Mutations in a nanobody designed against diadenosine polyphosphate hydrolase

The target is a bacterial diadenosine polyphosphate hydrolase: MNCPFCKINNVILETPLFKVIRDKYPVAPGHTLIIPKRHAVTYFDLTGEEVDELWTMVGEIKVGLDNEFEPDGYNVGFNVGETAGQTVMHCHIHIIPRYSGDMEDPRGGVRGVIPDKQKY

The starting nanobody (VHH), numbered sequentially along its chain, is: QVQLVESGGGSVQAGGSLRLSCAASGVTFGRKTTGWFRQAPGKQREFVAAIFRRLYLKYYADSVKGRFTITRDNAKNTMYLQMDSLKPEDTAVYYCNAKDDGGRRGKDEYWGQGTQVTVSS

Predicted structure:
């Protein structure tokens, strides 16, 4: 099995349940992935304990990103299944720092997963 | 009143080591995200390392990762920064910081007065 997220060596930090890395193909400075050590395929395959720790980690990693990069906002999310754009079948949660001016009109946020429907 | 007092700064040659301490009164470090920032002459203050409030995880800036180690003794209400393999680029005033993570409108952020670290080549 050659899962790229099962064997990660360059971690920012690590807990018993998760590893944290910078995204190899960042969309913005500080783009960060939280990845369970267990090979769970999607967010919905996580245990209750994993889910609880994940969201505590999101909050604390946000503070670390605030300290290091001083972003103006964030998008946080994950993809489930190929139809939603999941390409690595090992669960990973994106934390994407956002900076004023990084997009001409960011209104709608995550609605932009379907670009023609981002604005409403 | 809250007071954060840094100590342990000084001059050292490149490749050397220093250990900074930050003793706190009026605030409980074990209930805060605490860390170190630094400011070199002519530059903006930059983040160095932190220990998070809830999970106590350690987070380092890339420039110091592998060379610096942050620790905290909650019983002594004191935080430390062990700085190894020092480079001239590490020359700066180092500041101790404590804060809430801001998730509930917490606005308490505290800074020390700073301690000078000078690394000569």
């Amino acid at each position: 099995m050659n899962c790229p997220f099962c064997k990660i060596n360059n971690v920012i930090l690590e807990t018993p349940l998760f590893k944290v890395i910078r995204d190899k193909y960042p969309v913005a400075p500080g783009h960060t992935l939280i990845i369970p050590k267990r090979h769970a395929v999607t967010y919905f395959d996580l245990t209750g304990e994993e889910v609880d720790e994940l969201w505590t980690m999101v909050g604390e990693i946000k503070v670390g990103l605030d300290n290091e990069f001083e972003p103006d906002g964030y998008n946080v999310g994950f993809n489930v299944g190929e139809t939603a754009g999941q390409t690595v079948m090992h669960c990973h949660i994106h934390i994407i720092p956002r900076y004023s001016g990084d997009m001409e009109d960011p209104r709608g946020g995550v609605r932009g997963v379907i670009p023609d429907k981002q604005k409403y | 009143q809250v007071q954060l007092v840094e100590s342990g700064g000084g001059s050292v040659q490149a490749g050397g080591s220093l250990r900074l301490s930050c003793a706190a009164s009026g605030v409980t470090f074990g209930r805060k995200t605490t860390g170190w920032f630094r400011q070199a002459p002519g530059k903006q203050r930059e983040f160095v390392a932190a220990i998070f409030r809830r999970l106590y995880l350690k987070y380092y800036a890339d420039s110091v990762k592998g060379r610096f180690t942050i620790t905290r003794d909650n019983a002594k209400n004191t935080m430390y920064l062990q700085m190894d393999s020092l480079k001239p680029e590490d020359t700066a005033v180092y500041y101790c910081n404590a804060k809430d993570d801001g998730g509930r409108r917490g606005k308490d952020e505290y800074w020390g007065q700073g301690t000078q670290v000078t690394v000569s080549s």

All structures and effects described here are computational predictions, evaluated at the binding interface, and none is a measurement.

Mutant 1. Lys32→Tyr, in CDR1 of the binder, is predicted to be deleterious. Neither the lysine nor the tyrosine keeps a consistent contact with the target, so the contacts do not explain the loss. The starting nanobody remains the best design so far.

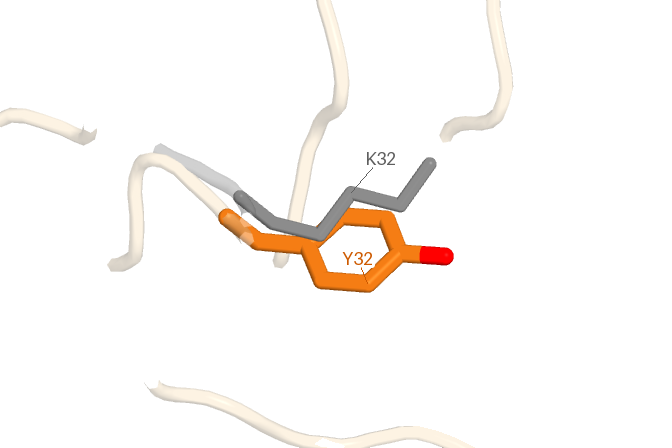
Lys32→Tyr, with the old side chain in gray and the new one in orange; target residues, blue in the close-ups, are too distant to appear here. Throughout, dashed lines are the polar contacts of just the one model drawn; some don't hold up in repeat predictions, and the text doesn't count them.

Mutant 2. Lys58→Tyr, in CDR2, makes predicted binding much weaker. The lysine only grazes target Ile12 and Leu13, yet with a bulky aromatic ring in its place the binder cannot be positioned reliably. Such marginal contacts do not account for so large an effect, and the mutation is dropped.

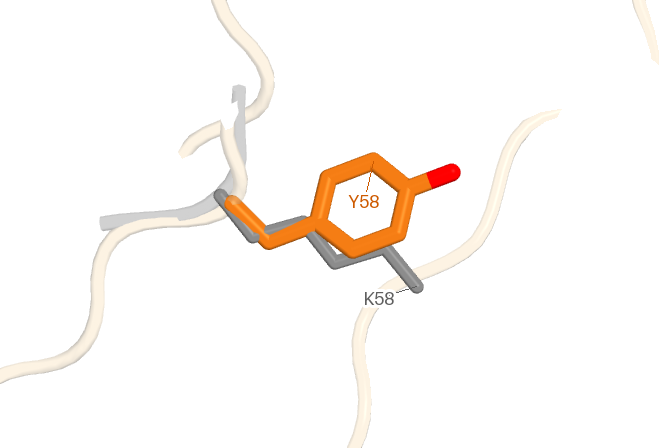
Lys58→Tyr, with no target residue near enough to be drawn.

Mutant 3. Phe52→Ser, in CDR2, is computed to be strongly unfavorable. The phenyl ring rests against Glu60 and Gly64 on a target helix, whereas the mutant has no dependable binding geometry. Glycine leaves an open patch on a helix that a large nonpolar group can cover, and serine is probably too small and polar to do so. Phe52 is retained.

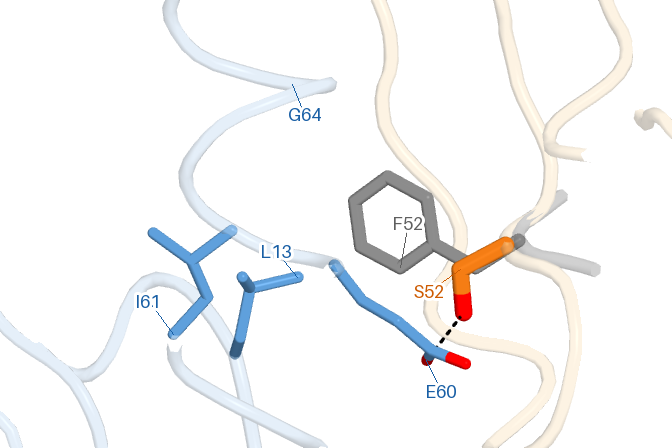
Phe52→Ser beside target Leu13, Glu60, Ile61 and Gly64.

Mutant 4. With Leu57→Gln, in CDR2, the nanobody is predicted to bind far worse. Leucine lies against target Thr15, and with glutamine the arrangement of the complex becomes uncertain. An amide is more costly to remove from water than a hydrocarbon, which may make it a poor substitute here. The binder keeps Leu57.

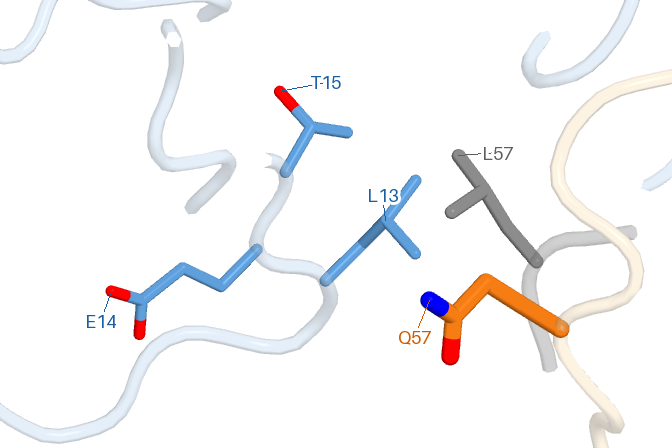
Leu57→Gln beside target Leu13, Glu14 and Thr15.

Mutant 5. Phe52→Tyr is predicted to be highly deleterious. The ring that covers target Glu60 and Gly64 is preserved and only a hydroxyl is added, but the binder no longer has a well-defined position. The site may lack either the room or a hydrogen-bonding partner for that hydroxyl. The mutation is not kept.

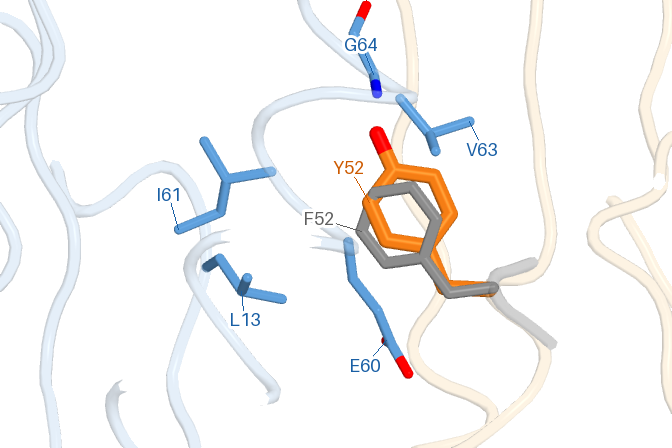
Phe52→Tyr with target Leu13, Glu60, Ile61, Val63 and Gly64.

Mutant 6. On introducing Leu55→Tyr into CDR2, the modelled interaction gets much weaker. Leucine nestles against Thr56, Met57 and Glu60 of the target helix, while its backbone forms a hydrogen bond to Glu60. No reliable complex emerges for the mutant. The longer, rigid side chain could push the loop away and disturb both kinds of contact, and Leu55 stays.

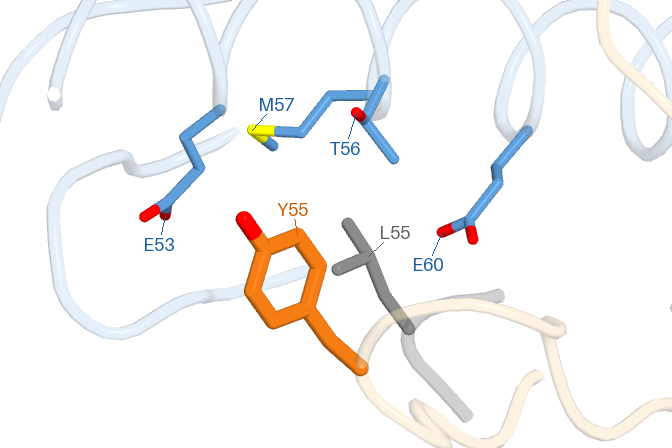
Leu55→Tyr with target Glu53, Thr56, Met57 and Glu60.

Mutant 7. Tyr59→Asn, in CDR2, is computed to be very unfavorable. Tyrosine contacts target Ile12, Gly64 and Glu68 and forms hydrogen bonds to Arg22 and Glu68, thereby spanning the strands and the helix. The mutant cannot be placed with confidence. Asparagine can also form hydrogen bonds, but presumably lacks the reach and surface area of the ring. Tyr59 is retained.

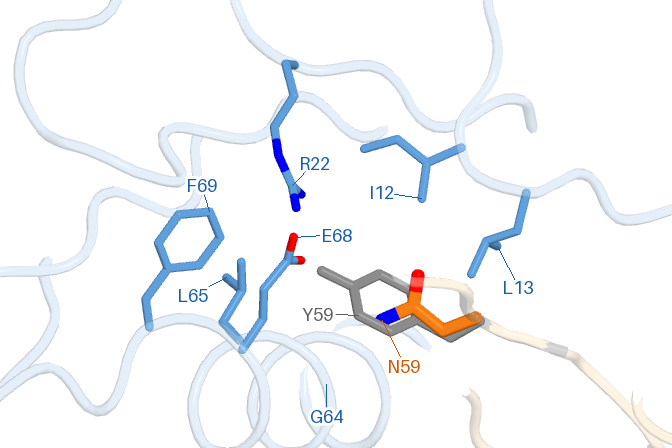
Tyr59→Asn, laid onto the earlier design's pose, with target Ile12, Arg22, Gly64 and Glu68 among the residues shown.

Mutant 8. Predicted binding is far weaker with Leu55→Phe. The fit of leucine against target Thr56, Met57 and Glu60 gives way to an uncertain binding mode, and the mutation is discarded. Since phenylalanine shares this outcome with tyrosine, the size or shape of the ring is a likelier cause than the tyrosine hydroxyl.

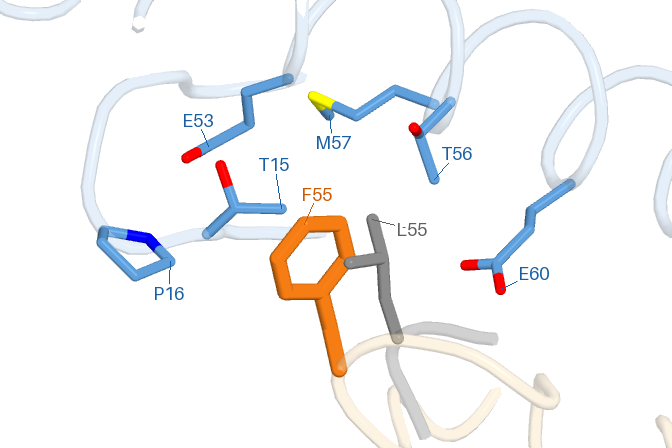
Leu55→Phe near target Thr15, Pro16, Glu53, Thr56, Met57 and Glu60.

Mutant 9. The Tyr59→Leu mutant is predicted to bind much worse. Leucine offers nonpolar surface but cannot reproduce the hydrogen bonds to target Arg22 and Glu68, and the binder's orientation is left unresolved. Together with the asparagine result, this suggests that the position needs both a broad ring and a polar tip. Tyr59 stays.

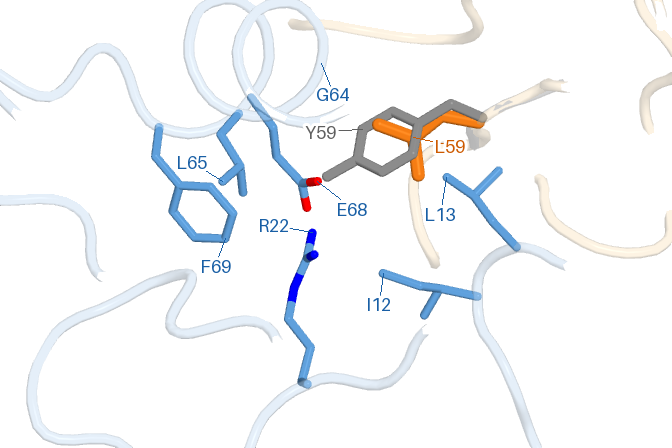
Tyr59→Leu among target residues including Ile12, Arg22, Gly64 and Glu68.

Mutant 10. Arg54→His, in CDR2, is predicted to be strongly deleterious. Arginine leans on target Thr56 and hydrogen-bonds to Glu60 through its backbone; the mutant yields no trustworthy set of contacts. Histidine is shorter and mostly uncharged, so it may lose both the reach and the attraction to this acidic part of the target. The mutation is set aside.

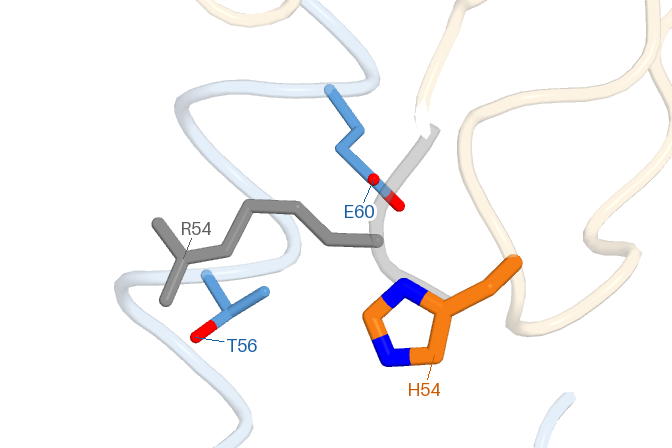
Arg54→His, laid onto the earlier design's pose, with target Thr56 and Glu60.

Mutant 11. With Leu55→Val, the modelled interaction gets far weaker. The contacts with target Thr56, Met57 and Glu60 have no reliable counterpart in the mutant. Valine is shorter and branches next to the backbone, and because the larger aromatic residues also fare badly, the site appears to select for the shape of leucine beyond mere hydrophobicity. Leu55 is kept.

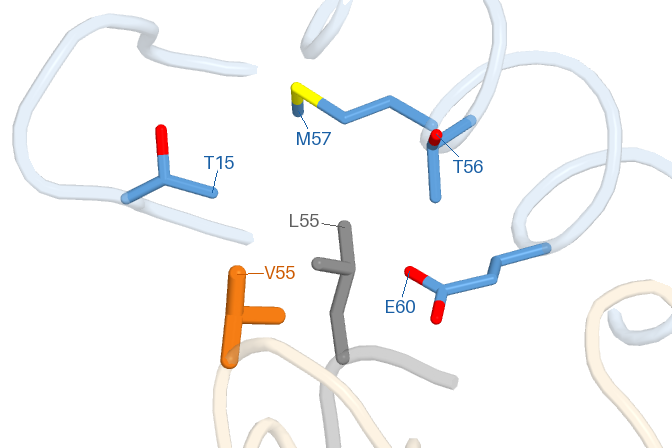
Leu55→Val with target Thr15, Thr56, Met57 and Glu60.

Mutant 12. Phe52→Arg is computed to be highly unfavorable. Arginine could in principle pair with target Glu60, but no convincing complex is obtained. A flexible, charged chain is probably a poor replacement for the nonpolar cover over target Glu60 and Gly64. The starting nanobody is still the best design so far.

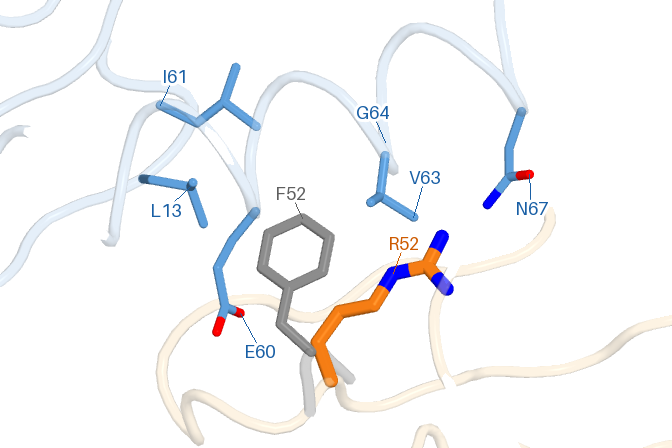
Phe52→Arg with target Leu13, Glu60, Ile61, Val63, Gly64 and Asn67.

Mutant 13. Ala50→Leu, in CDR2, is predicted to be beneficial. Alanine scarcely reaches target Asn67, whereas leucine sits against it, joining binder Phe37 and Phe47 around that residue. The backbone of binder Arg53 also gains a hydrogen bond to target Glu60. The larger side chain may fill a gap and help seat the loop on the helix. This mutant becomes the best design so far.

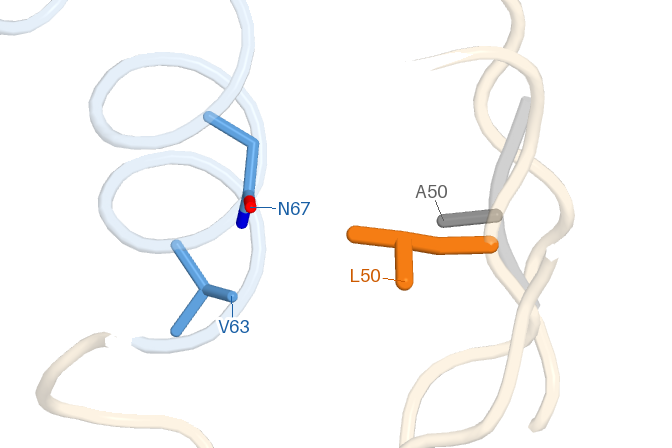
Ala50→Leu beside target Val63 and Asn67.

Mutant 14. Phe52→Leu, made in the Leu50 design, is predicted to be neutral. Phenylalanine here contacts target Glu60, Val63 and Gly64, and leucine retains Glu60 and Val63. Binder Leu57 gains a contact with target Leu13, while the hydrogen bond from the binder's Arg53 backbone to Glu60 is lost. A sizeable nonpolar side chain thus seems sufficient, without aromaticity, at least in this background. The best design so far keeps Phe52.

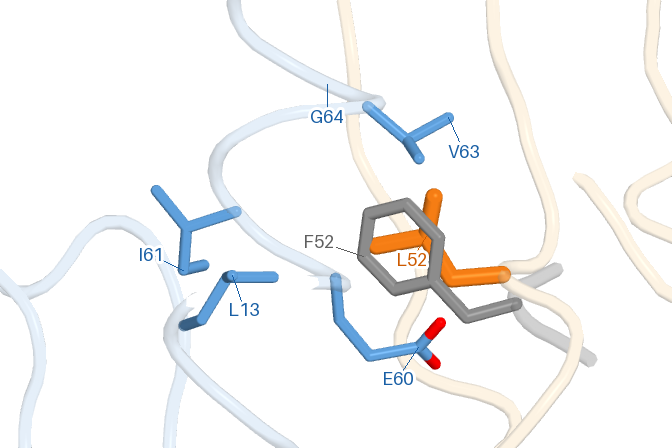
Phe52→Leu with target Leu13, Glu60, Ile61, Val63 and Gly64.

Mutant 15. When Lys58→Pro is added to the Leu50 design, predicted binding is stronger. Lysine only brushes target Leu13, and proline makes similarly faint contact with Ile12 and Leu13. The new packing comes from binder Phe52, which now reaches target Leu13 and Ile61. Position 58 may act through local conformation, with proline holding the backbone in a useful shape that tyrosine does not support. Pro58 is carried forward with Leu50.

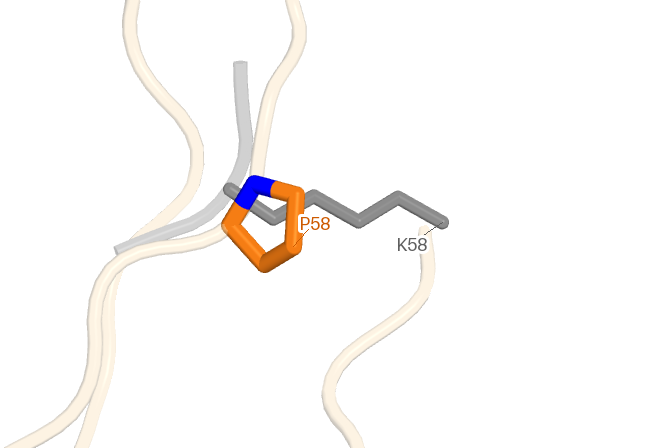
Lys58→Pro, with no target residue close enough to appear.

Mutant 16. Gly102→Asp, in CDR3, is computed to be favorable relative to the Leu50/Pro58 design. Glycine has no lasting contact, whereas aspartate lies against target Glu60. Both are acidic, so charge attraction cannot explain the gain. Binder Asp101 meanwhile trades a like-charge approach to target Glu60 for one to Asp66, and binder Leu50 and Phe52 lose their packing against target Asn67 and Ile61, respectively. The added CDR3 contact may outweigh these losses, although the contacts give no clear explanation. Asp102 joins the best design so far.

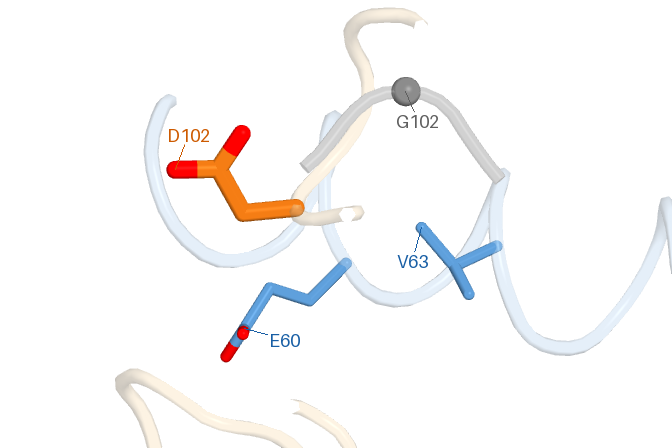
Gly102→Asp, with the old binder laid onto the new pose, beside target Glu60 and Val63.

Mutant 17. With Phe52→Val, the design carrying Leu50, Pro58 and Asp102 is predicted to bind far worse. Phenylalanine bridges target Leu13 and Glu60 in this background, and the valine mutant has no dependable placement. Valine is nonpolar but probably too short to span the gap, in contrast to the leucine tolerated earlier. The mutation is not adopted.

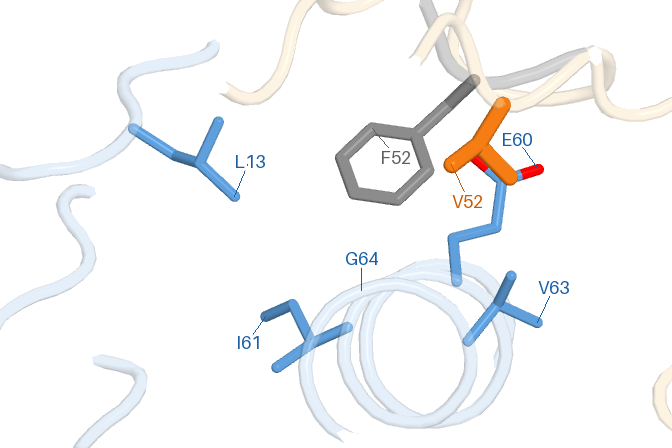
Phe52→Val with target Leu13, Glu60, Ile61, Val63 and Gly64.

The best design overall combines Ala50→Leu, Lys58→Pro and Gly102→Asp. It is predicted to bind far better than the starting nanobody, and its interface is modelled with confidence. Its sequence is: QVQLVESGGGSVQAGGSLRLSCAASGVTFGRKTTGWFRQAPGKQREFVALIFRRLYLPYYADSVKGRFTITRDNAKNTMYLQMDSLKPEDTAVYYCNAKDDDGRRGKDEYWGQGTQVTVSS

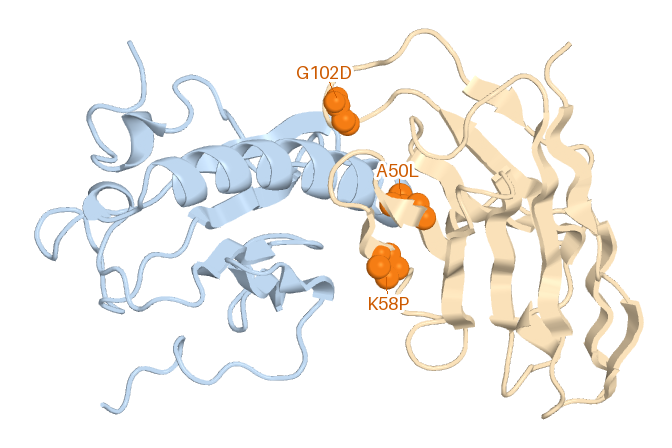
The whole final complex, with the target in pale blue, the binder in pale orange and the side chains that differ from the start as orange spheres.

The predictions favor a binder that covers the target helix from Thr56 to Glu68 and reaches the neighboring strand residues Ile12, Leu13 and Arg22, chiefly through CDR2. The backbone of binder residues 53 to 55 hydrogen-bonds to target Glu60. Within that stretch, arginine is preferred to histidine at 54, where it contacts and hydrogen-bonds to target Thr56, and leucine is preferred at 55. Binder position 52 calls for a large nonpolar side chain, phenylalanine or leucine, and position 59 for tyrosine, which combines packing with hydrogen bonds to target Arg22 and Glu68.

Around this core, binder Phe37, Phe47 and Lys99 engage target Asn67, and binder Lys65 hydrogen-bonds to the backbone of target Val11; no mutant tests these positions. The computed gains all arise at binder positions that initially make little or no contact, with leucine at 50, proline at 58 and aspartate at 102. Their benefit may be partly indirect, since Pro58 hardly meets the target and the Leu50 packing does not persist in the final complex.

The predictions disfavor small, polar or charged residues at binder position 52, including tyrosine, as well as aromatic residues or valine at 55 and asparagine or leucine at 59. They also argue against glutamine at 57 and tyrosine at 32 or 58, so a position with little target contact should not be assumed free to vary.